The binder covers a mostly helical patch of a type II toxin-antitoxin system RelE/ParE family toxin from Clostridiaceae. Two neighboring stretches of helix and the short turn between them present a mixture of charged, polar and hydrophobic side chains.

The target sequence is MQVPTYKTGGGKDIIREFLDRLDVAESTEGYFILAELKKRGMDFLDSANTRHIENKLREIKFRRHNRIFYVLFDEENIYLLHACKKQKGKAEQQDLDKARKRARMIGRS

The starting binder, a minibinder of 94 residues, is QKFSKKELKEIKRIAHEILVEILFEEKSYDDYTLEDMAEIIKLVIKEVKKRGNPSNLRKLIKKLLKKFIKSFKKAKKKQKKKKKKKKKKKKKKQ

The predicted pose of the binder on its target:
């Protein structure tokens, strides 16, 4: 499975930027998730700690506090939109809104 | 020892990417825990810091990863054999 990630207008890979800010243990788990998606695809996702949010938008949770938002178009097509630490209240809504906006942008082509 | 925060971040990123590539290519990825992988990454970062700023950072990291993976492969093989012997011994006592 190919695992494209959202990039800013300047080409910044926001998923990798988030993972690189974590300590080695957490970033290793984050990169493990990326590798499992590439190698195992749906077999990994079926066993992973995931949650359906709305429409095609989903999240992967790891290390209790880390979230990777993604859309799954079909069993072979995924797109990673946003990554963040778990937040509460307004901050949580801001992260969700970023993921929603990016999901709509990709869906429009 | 004189790597900036930005350079250390790049070393860590490259190390993670290449580690995963090697383990999947060798079909040995499932033999390693997250703790094993984190330890291998820490050893690579330590060795890169010790050697200083190489002319080809990516090539050095790949070489170091292959070395440390080989060492961990040997240790895991020994641990697996030891675990099987211990289990056999436990059954015999019952």
């Amino acid at each position: 499975m190919q695992v494209p990630t959202y990039k800013t207008g300047g080409g910044k890979d926001i998923i990798r930027e988030f993972l690189d800010r974590l300590d080695v243990a957490e970033s290793t788990e984050g990169y493990f998730i990326l590798a499992e998606l590439k190698k195992r695809g749906m077999d990994f996702l079926d066993s992973a700690n995931t949650r359906h949010i709305e429409n095609k938008l989903r999240e992967i949770k790891f290390r209790r506090h880390n979230r990777i938002f993604y859309v799954l178009f079909d069993e072979e097509n995924i797109y990673l939109l946003h990554a963040c630490k778990k937040q509460k209240g307004k901050a949580e809504q801001q992260d969700l809104d970023k993921a929603r906006k990016r999901a709509r942008m990709i869906g429009r082509s | 020892q004189k790597f900036s925060k930005k350079e250390l971040k790049e070393i860590k990123r490259i190390a993670h990417e290449i580690l995963v590539e090697i383990l999947f290519e060798e079909k040995s990825y499932d033999d390693y825990t997250l703790e094993d992988m984190a330890e291998i990454i820490k050893l690579v970062i330590k060795e890169v810091k010790k050697r200083g700023n190489p002319s080809n950072l990516r090539k050095l990291i790949k070489k170091l990863l292959k070395k440390f993976i080989k060492s961990f492969k040997k240790a895991k093989k020994k641990q697996k054999k030891k675990k099987k012997k211990k289990k056999k011994k436990k059954k015999k006592k019952q």

All structures and binding effects here are computational predictions, with no experimental measurement behind them. Each variant is made from the best design so far, the incumbent, and compared with it. The first incumbent is the starting binder, which cannot be placed reliably on the target.

## Variant 1: H16→M

H16→M exchanges a polar ring in the binder's first helix for a flexible hydrophobic chain. Without a settled pose, the histidine has no known partners. The change decreases predicted affinity for the target and is dropped. The variant is just as hard to place, so no particular contact explains the loss.

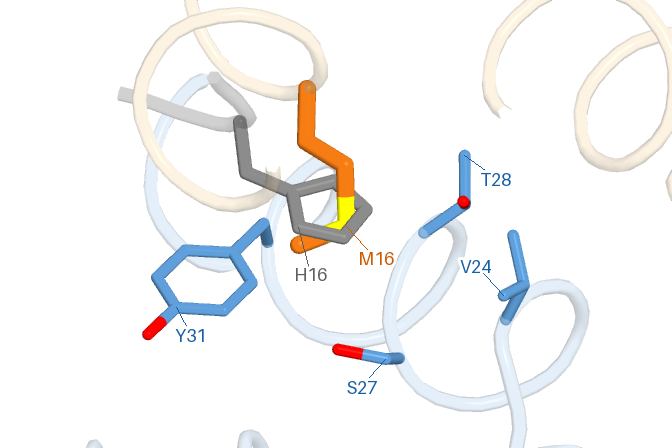
H16→M is shown with target V24, S27, T28 and Y31, with the old side chain in gray, the new one in orange and target residues in blue. Dashes in these pictures mark polar contacts in a single prediction; the discussion ignores those that don't recur across predictions.

## Variant 2: R13→Y and M37→G

R13→Y removes a positive charge from the binder's first helix, and M37→G removes a side chain from its second. Neither original residue has assignable contacts. I'd call the pair a predicted loser for binding, and the incumbent stays. The pose remains uncertain. Glycine tends to destabilize helices, but either replacement could be responsible.

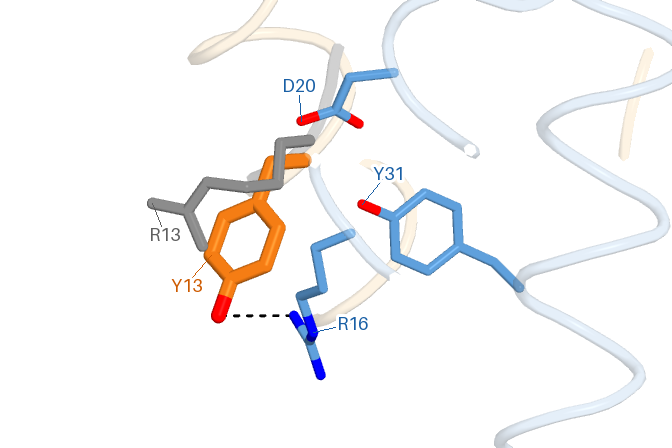
R13→Y is shown with target R16, D20 and Y31.

## Variant 3: Y29→F

Y29→F removes the hydroxyl from a binder loop tyrosine whose partners are still undefined. Benchmarked against the incumbent, the variant ranks lower for predicted binding and is set aside. The hydroxyl may be useful, although with no dependable placement for either design, its role cannot be identified.

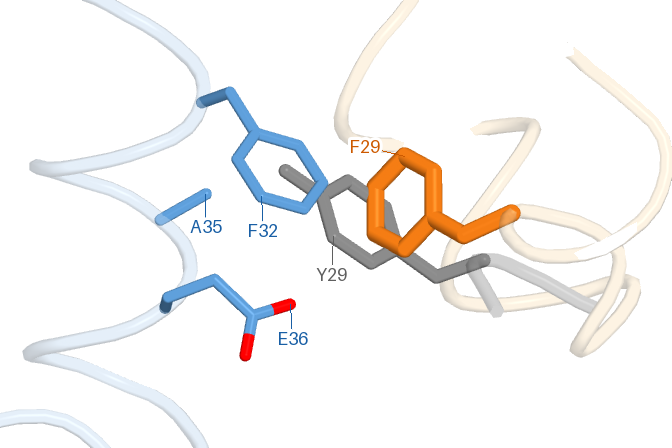
Y29→F is shown with target F32, A35 and E36.

## Variant 4: I41→F

I41→F puts an aromatic ring in place of a branched side chain in the binder's second helix, again without established contacts. With this replacement, predicted binding worsens, so the isoleucine stays. No reliable pose emerges. The ring may be too bulky, but there are no contacts to confirm this.

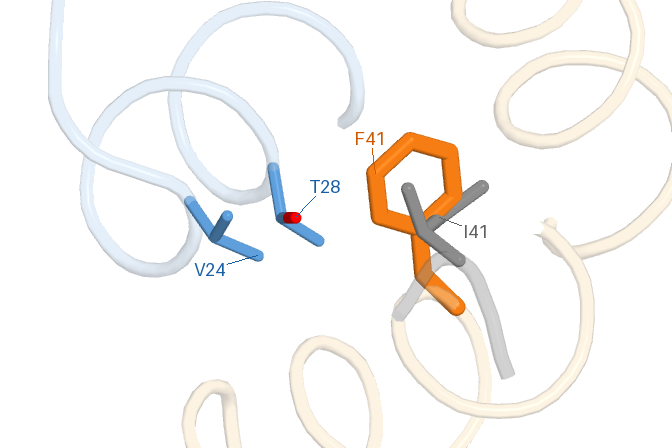
I41→F is shown with target V24 and T28.

## Variant 5: K87→A

K87→A shortens and neutralizes a residue in the binder's lysine-rich third helix, where no partner can be assigned to the lysine. The change increases predicted affinity, and this variant becomes the incumbent.

The binder now takes a defined position on the target, yet A87 makes no lasting contact with it. Any benefit is presumably indirect: alanine favors helices, and removing one of many crowded positive charges may ease repulsion within the binder.

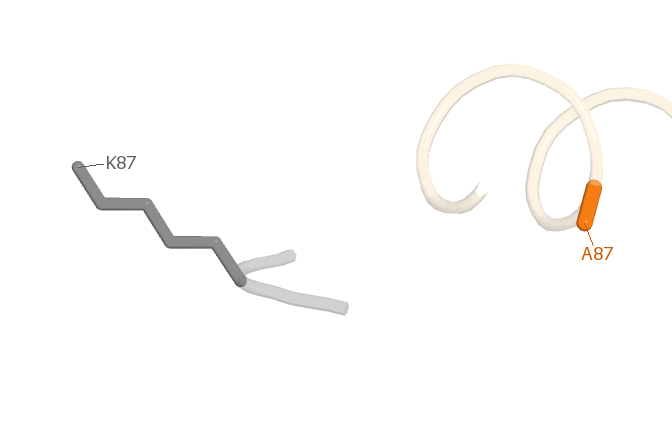
K87→A is shown with the old binder laid onto the new pose, and no target residue is near enough to draw.

## Variant 6: R13→K and Y29→F

R13→K and Y29→F are both conservative replacements. Binder R13 forms salt bridges with target E17 and D20 and rests against D20. Binder Y29 lies against target F32, E36 and K39 and hydrogen-bonds to R40.

I'd call this combination a heavy loser for predicted binding, and it is discarded. The defined pose disappears. Lysine keeps the charge but lacks arginine's broad guanidinium group, while phenylalanine has no hydroxyl to offer R40. Either loss could matter, and the pair does not separate them.

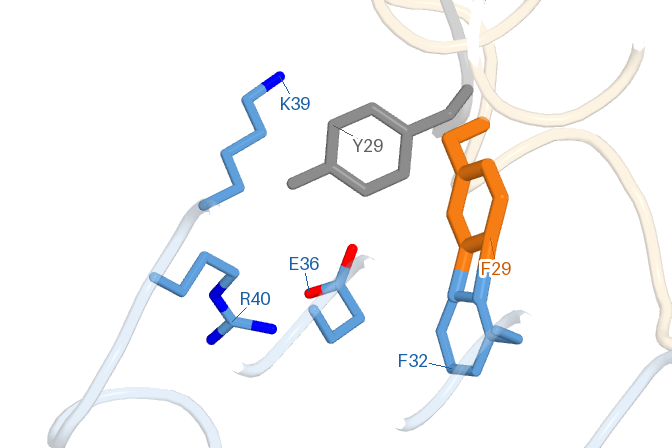
Y29→F is shown with target F32, E36, K39 and R40.

## Variant 7: R13→N

R13→N alone substitutes a short, neutral amide for the binder arginine that pairs with target E17 and D20. Against the incumbent, the variant ranks far lower for predicted binding and is rejected. It can no longer be placed with confidence. Asparagine can form hydrogen bonds, but probably lacks the reach and charge that these acidic partners call for.

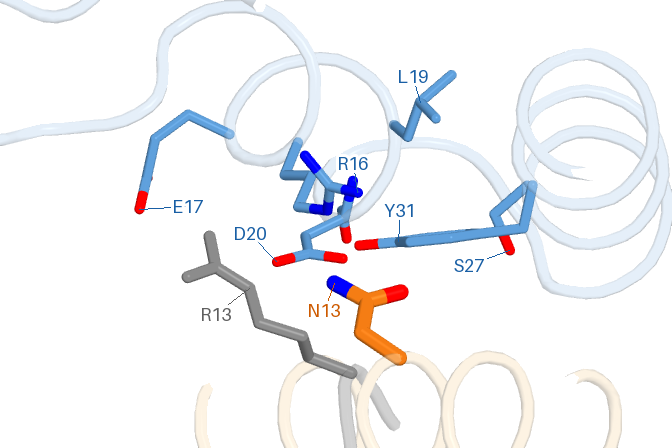
R13→N is shown on the earlier design's pose, with target residues including R16, E17, D20 and Y31.

## Variant 8: K12→E and Y29→L

K12→E reverses a charge in the binder's first helix, and Y29→L removes the loop's aromatic ring. Binder K12 hydrogen-bonds to the backbone of target D20 and L22 and to S27, and touches V24. Binder Y29 meets target F32, E36, K39 and R40.

Predicted binding worsens sharply, the pose is lost, and neither replacement is kept. Glutamate cannot donate hydrogen bonds to backbone carbonyls and may be repelled by target D20. Leucine gives up both ring and hydroxyl, however, so the blame cannot be assigned to one position.

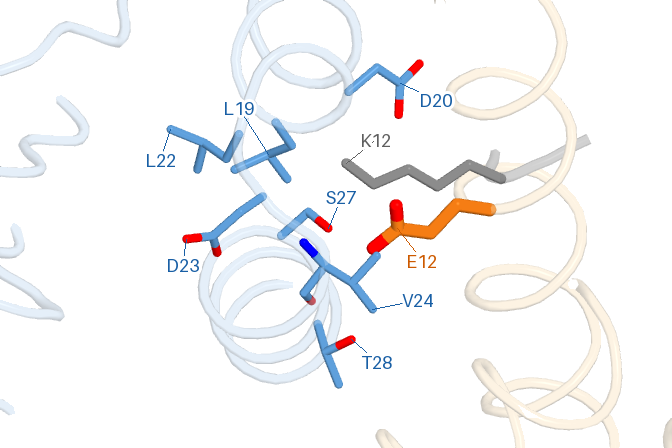
K12→E is shown on the earlier design's pose, with target residues including D20, L22, V24 and S27.

## Variant 9: I41→N

I41→N introduces a polar amide where the binder's isoleucine rests against target V24. The change greatly decreases predicted affinity, and the incumbent stands. The variant has no trustworthy pose. Valine offers an amide no hydrogen-bonding partner, so the likely cost is a lost hydrophobic contact, perhaps compounded by asparagine's weak preference for helices.

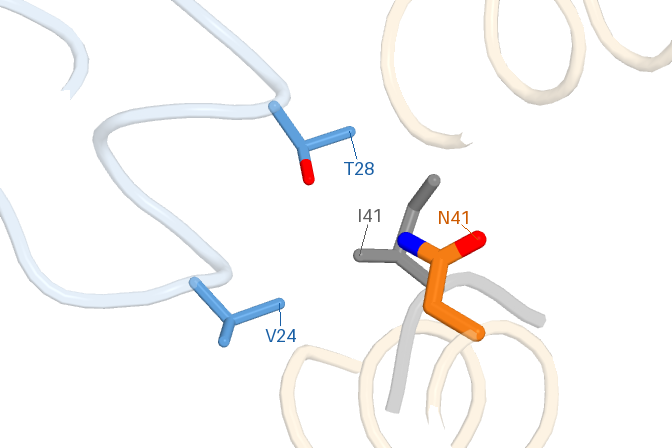
I41→N is shown with target V24 and T28.

## Variant 10: K9→R

K9→R keeps a positive charge in the binder's first helix but changes its shape. The lysine forms a salt bridge with target E17 and touches D20. I'd call this replacement a big winner for predicted binding, and it gives the new incumbent.

R9 lies against target D20 and R21. Its flat guanidinium group may fit this surface better, but the contacts do not readily explain so large a gain. The salt bridge is gone, and the new residue sits near the like charge of R21. Binder K12 also loses touch with target V24, as does binder Y29 with target K39.

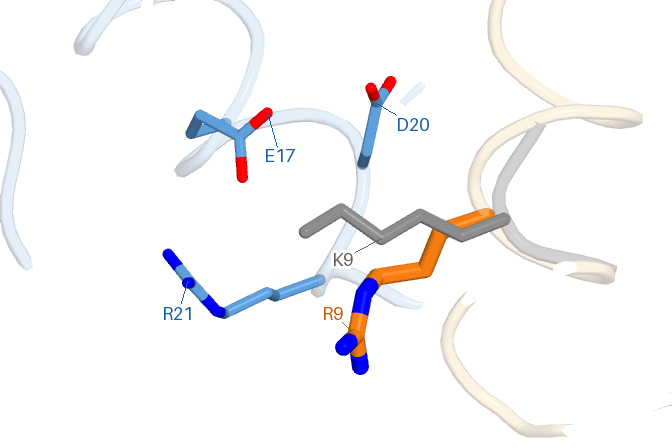
K9→R is shown with target E17, D20 and R21.

## Variant 11: K12→T

K12→T puts a short, branched side chain in place of the binder lysine that touches target D20 and hydrogen-bonds to the backbone of D20 and L22. Compared with the incumbent, the variant ranks far lower for predicted binding and is abandoned.

No secure pose survives. Backbone carbonyls near the end of a helix are good partners for a positive hydrogen-bond donor, and threonine is neutral and probably too short to reach them. This time the loss belongs to position 12 alone.

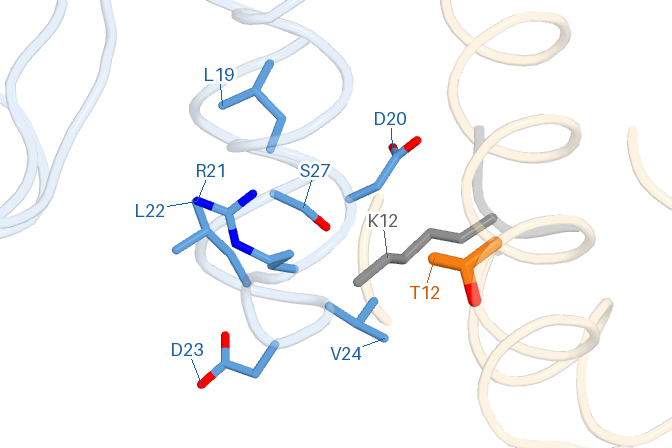
K12→T is shown with target residues including D20, L22, V24 and S27.

## Variant 12: R13→A

R13→A cuts back to a methyl group the binder arginine that lies along target R16 and D20 and forms salt bridges with E17 and D20. Predicted binding deteriorates severely, so the arginine is retained. Again the binder cannot be positioned reliably. Since alanine suits a helix well, the missing charge and reach are the likelier cause, in agreement with the asparagine result.

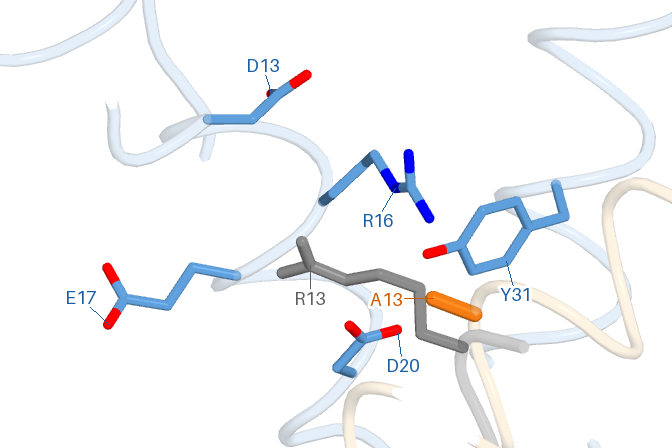
R13→A is shown with target residues including R16, E17, D20 and Y31.

## Variant 13: H16→N

H16→N places a smaller polar group in the binder's first helix. The histidine touches target S27, T28 and Y31 and hydrogen-bonds to T28. The change increases predicted affinity and is carried forward.

N16 keeps the hydrogen bond and still lies against T28 and Y31. New contacts appear nearby: binder K12 regains target V24, binder E17 meets target Y31, and binder V20 meets target F32. A compact amide may let the helix settle closer while still satisfying T28. Methionine, tried earlier in the starting binder, offers neither advantage.

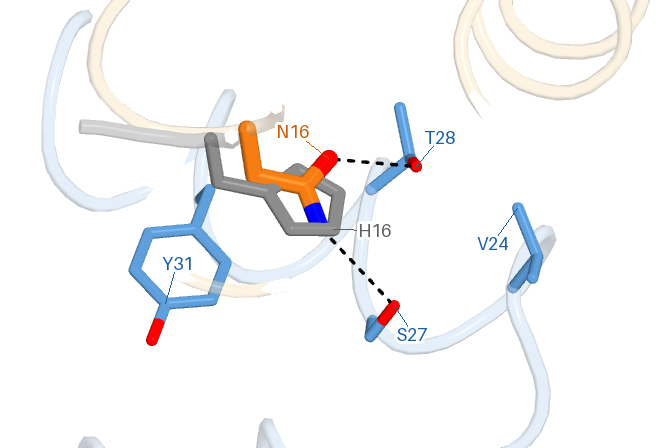
H16→N is shown with target V24, S27, T28 and Y31.

## Variant 14: F24→I

F24→I replaces an aromatic ring in the binder's first helix with a smaller, branched hydrophobic group. The phenylalanine spreads across target F32, A35, E36 and K39. I'd call this a decisive loser for predicted binding, and it is not adopted.

I24 only grazes target A35. Binder V20 also loses target F32, although binder Y29 gains contact with target E36. Hydrophobicity alone appears insufficient here, probably because isoleucine cannot cover the same area as the ring.

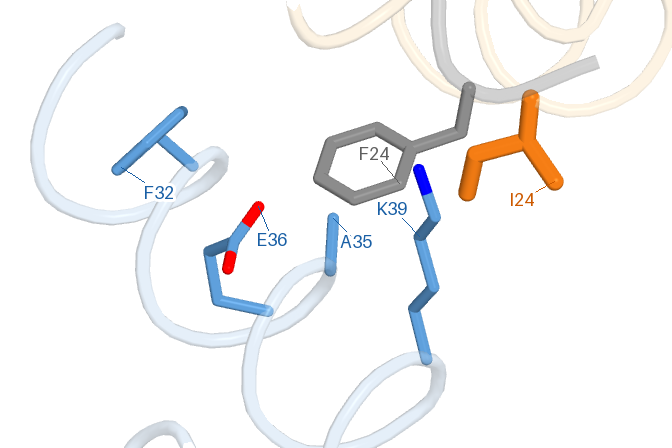
F24→I is shown with target F32, A35, E36 and K39.

## Variant 15: I41→V and K90→L

I41→V trims the binder side chain that touches target V24, while K90→L removes a third-helix charge that has no persistent target partner. Set against the incumbent, the variant ranks higher for predicted binding, and both replacements are kept.

V41 still touches target V24, and L90 has no stable partner. A modest hydrophobic residue seems to suit position 41, given the results with phenylalanine and asparagine. L90 may act indirectly, as proposed for A87, but neither replacement can be credited separately.

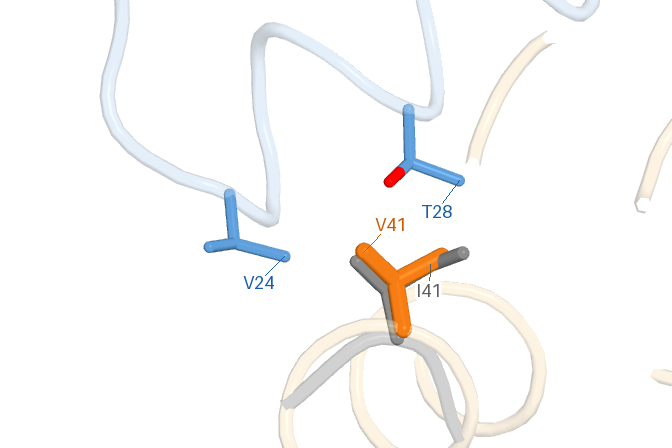
I41→V is shown with target V24 and T28.

## Variant 16: K93→N

K93→N neutralizes a lysine near the end of the binder's third helix that makes no sustained target contact. Predicted binding holds about level, and the incumbent remains. N93 likewise finds no partner, which may explain the indifference. Removing a lysine from this tail does not always help.

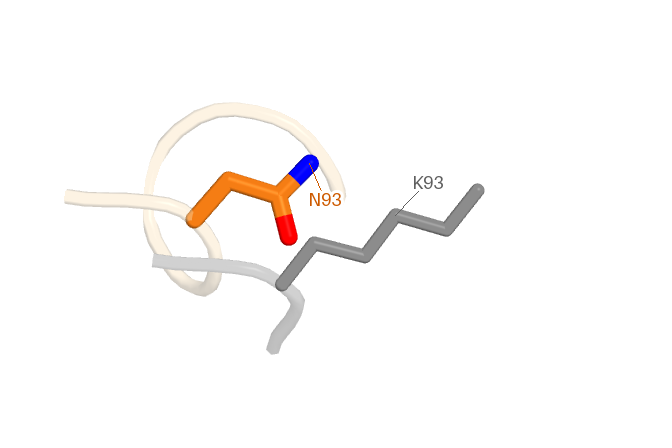
K93→N is shown with no target residue near enough to draw.

## The resulting design

The best design carries K9→R, H16→N, I41→V, K87→A and K90→L. Its predicted binding is far better than that of the starting binder, and its interface is modelled with confidence.

Its sequence is QKFSKKELREIKRIANEILVEILFEEKSYDDYTLEDMAEIVKLVIKEVKKRGNPSNLRKLIKKLLKKFIKSFKKAKKKQKKKKKKKAKKLKKKQ

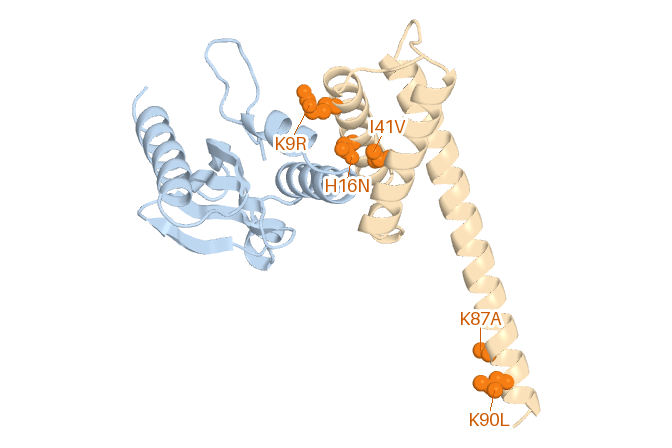
The whole final complex is shown with the target in pale blue, the binder in pale orange and the side chains that differ from the start as orange spheres.

## What the target wants

Around target E17, D20 and the following turn, the predictions favor long, positive side chains on the binder's first helix. Binder R13 supplies salt bridges, K12 reaches the backbone of target D20 and L22, and arginine is preferred to lysine at position 9. Next comes a compact polar residue, binder N16, which in the final model hydrogen-bonds to target S27 and T28. Binder E17 adds a salt bridge to target R16.

Farther along, the predictions favor hydrophobic coverage, especially a broad ring at binder position 24 across target F32, A35, E36 and K39. Binder V20, Y29, L34 and M37 also gather around target F32, and every variant that replaces Y29 fares worse. A small aliphatic residue at binder position 41 suits target V24.

The predictions argue against short, neutral side chains at binder positions 12 and 13, a smaller branched residue at 24, and a bulky ring or polar amide at 41. Reducing charge in the third helix can improve predicted binding, but the effect appears indirect and depends on the replacement.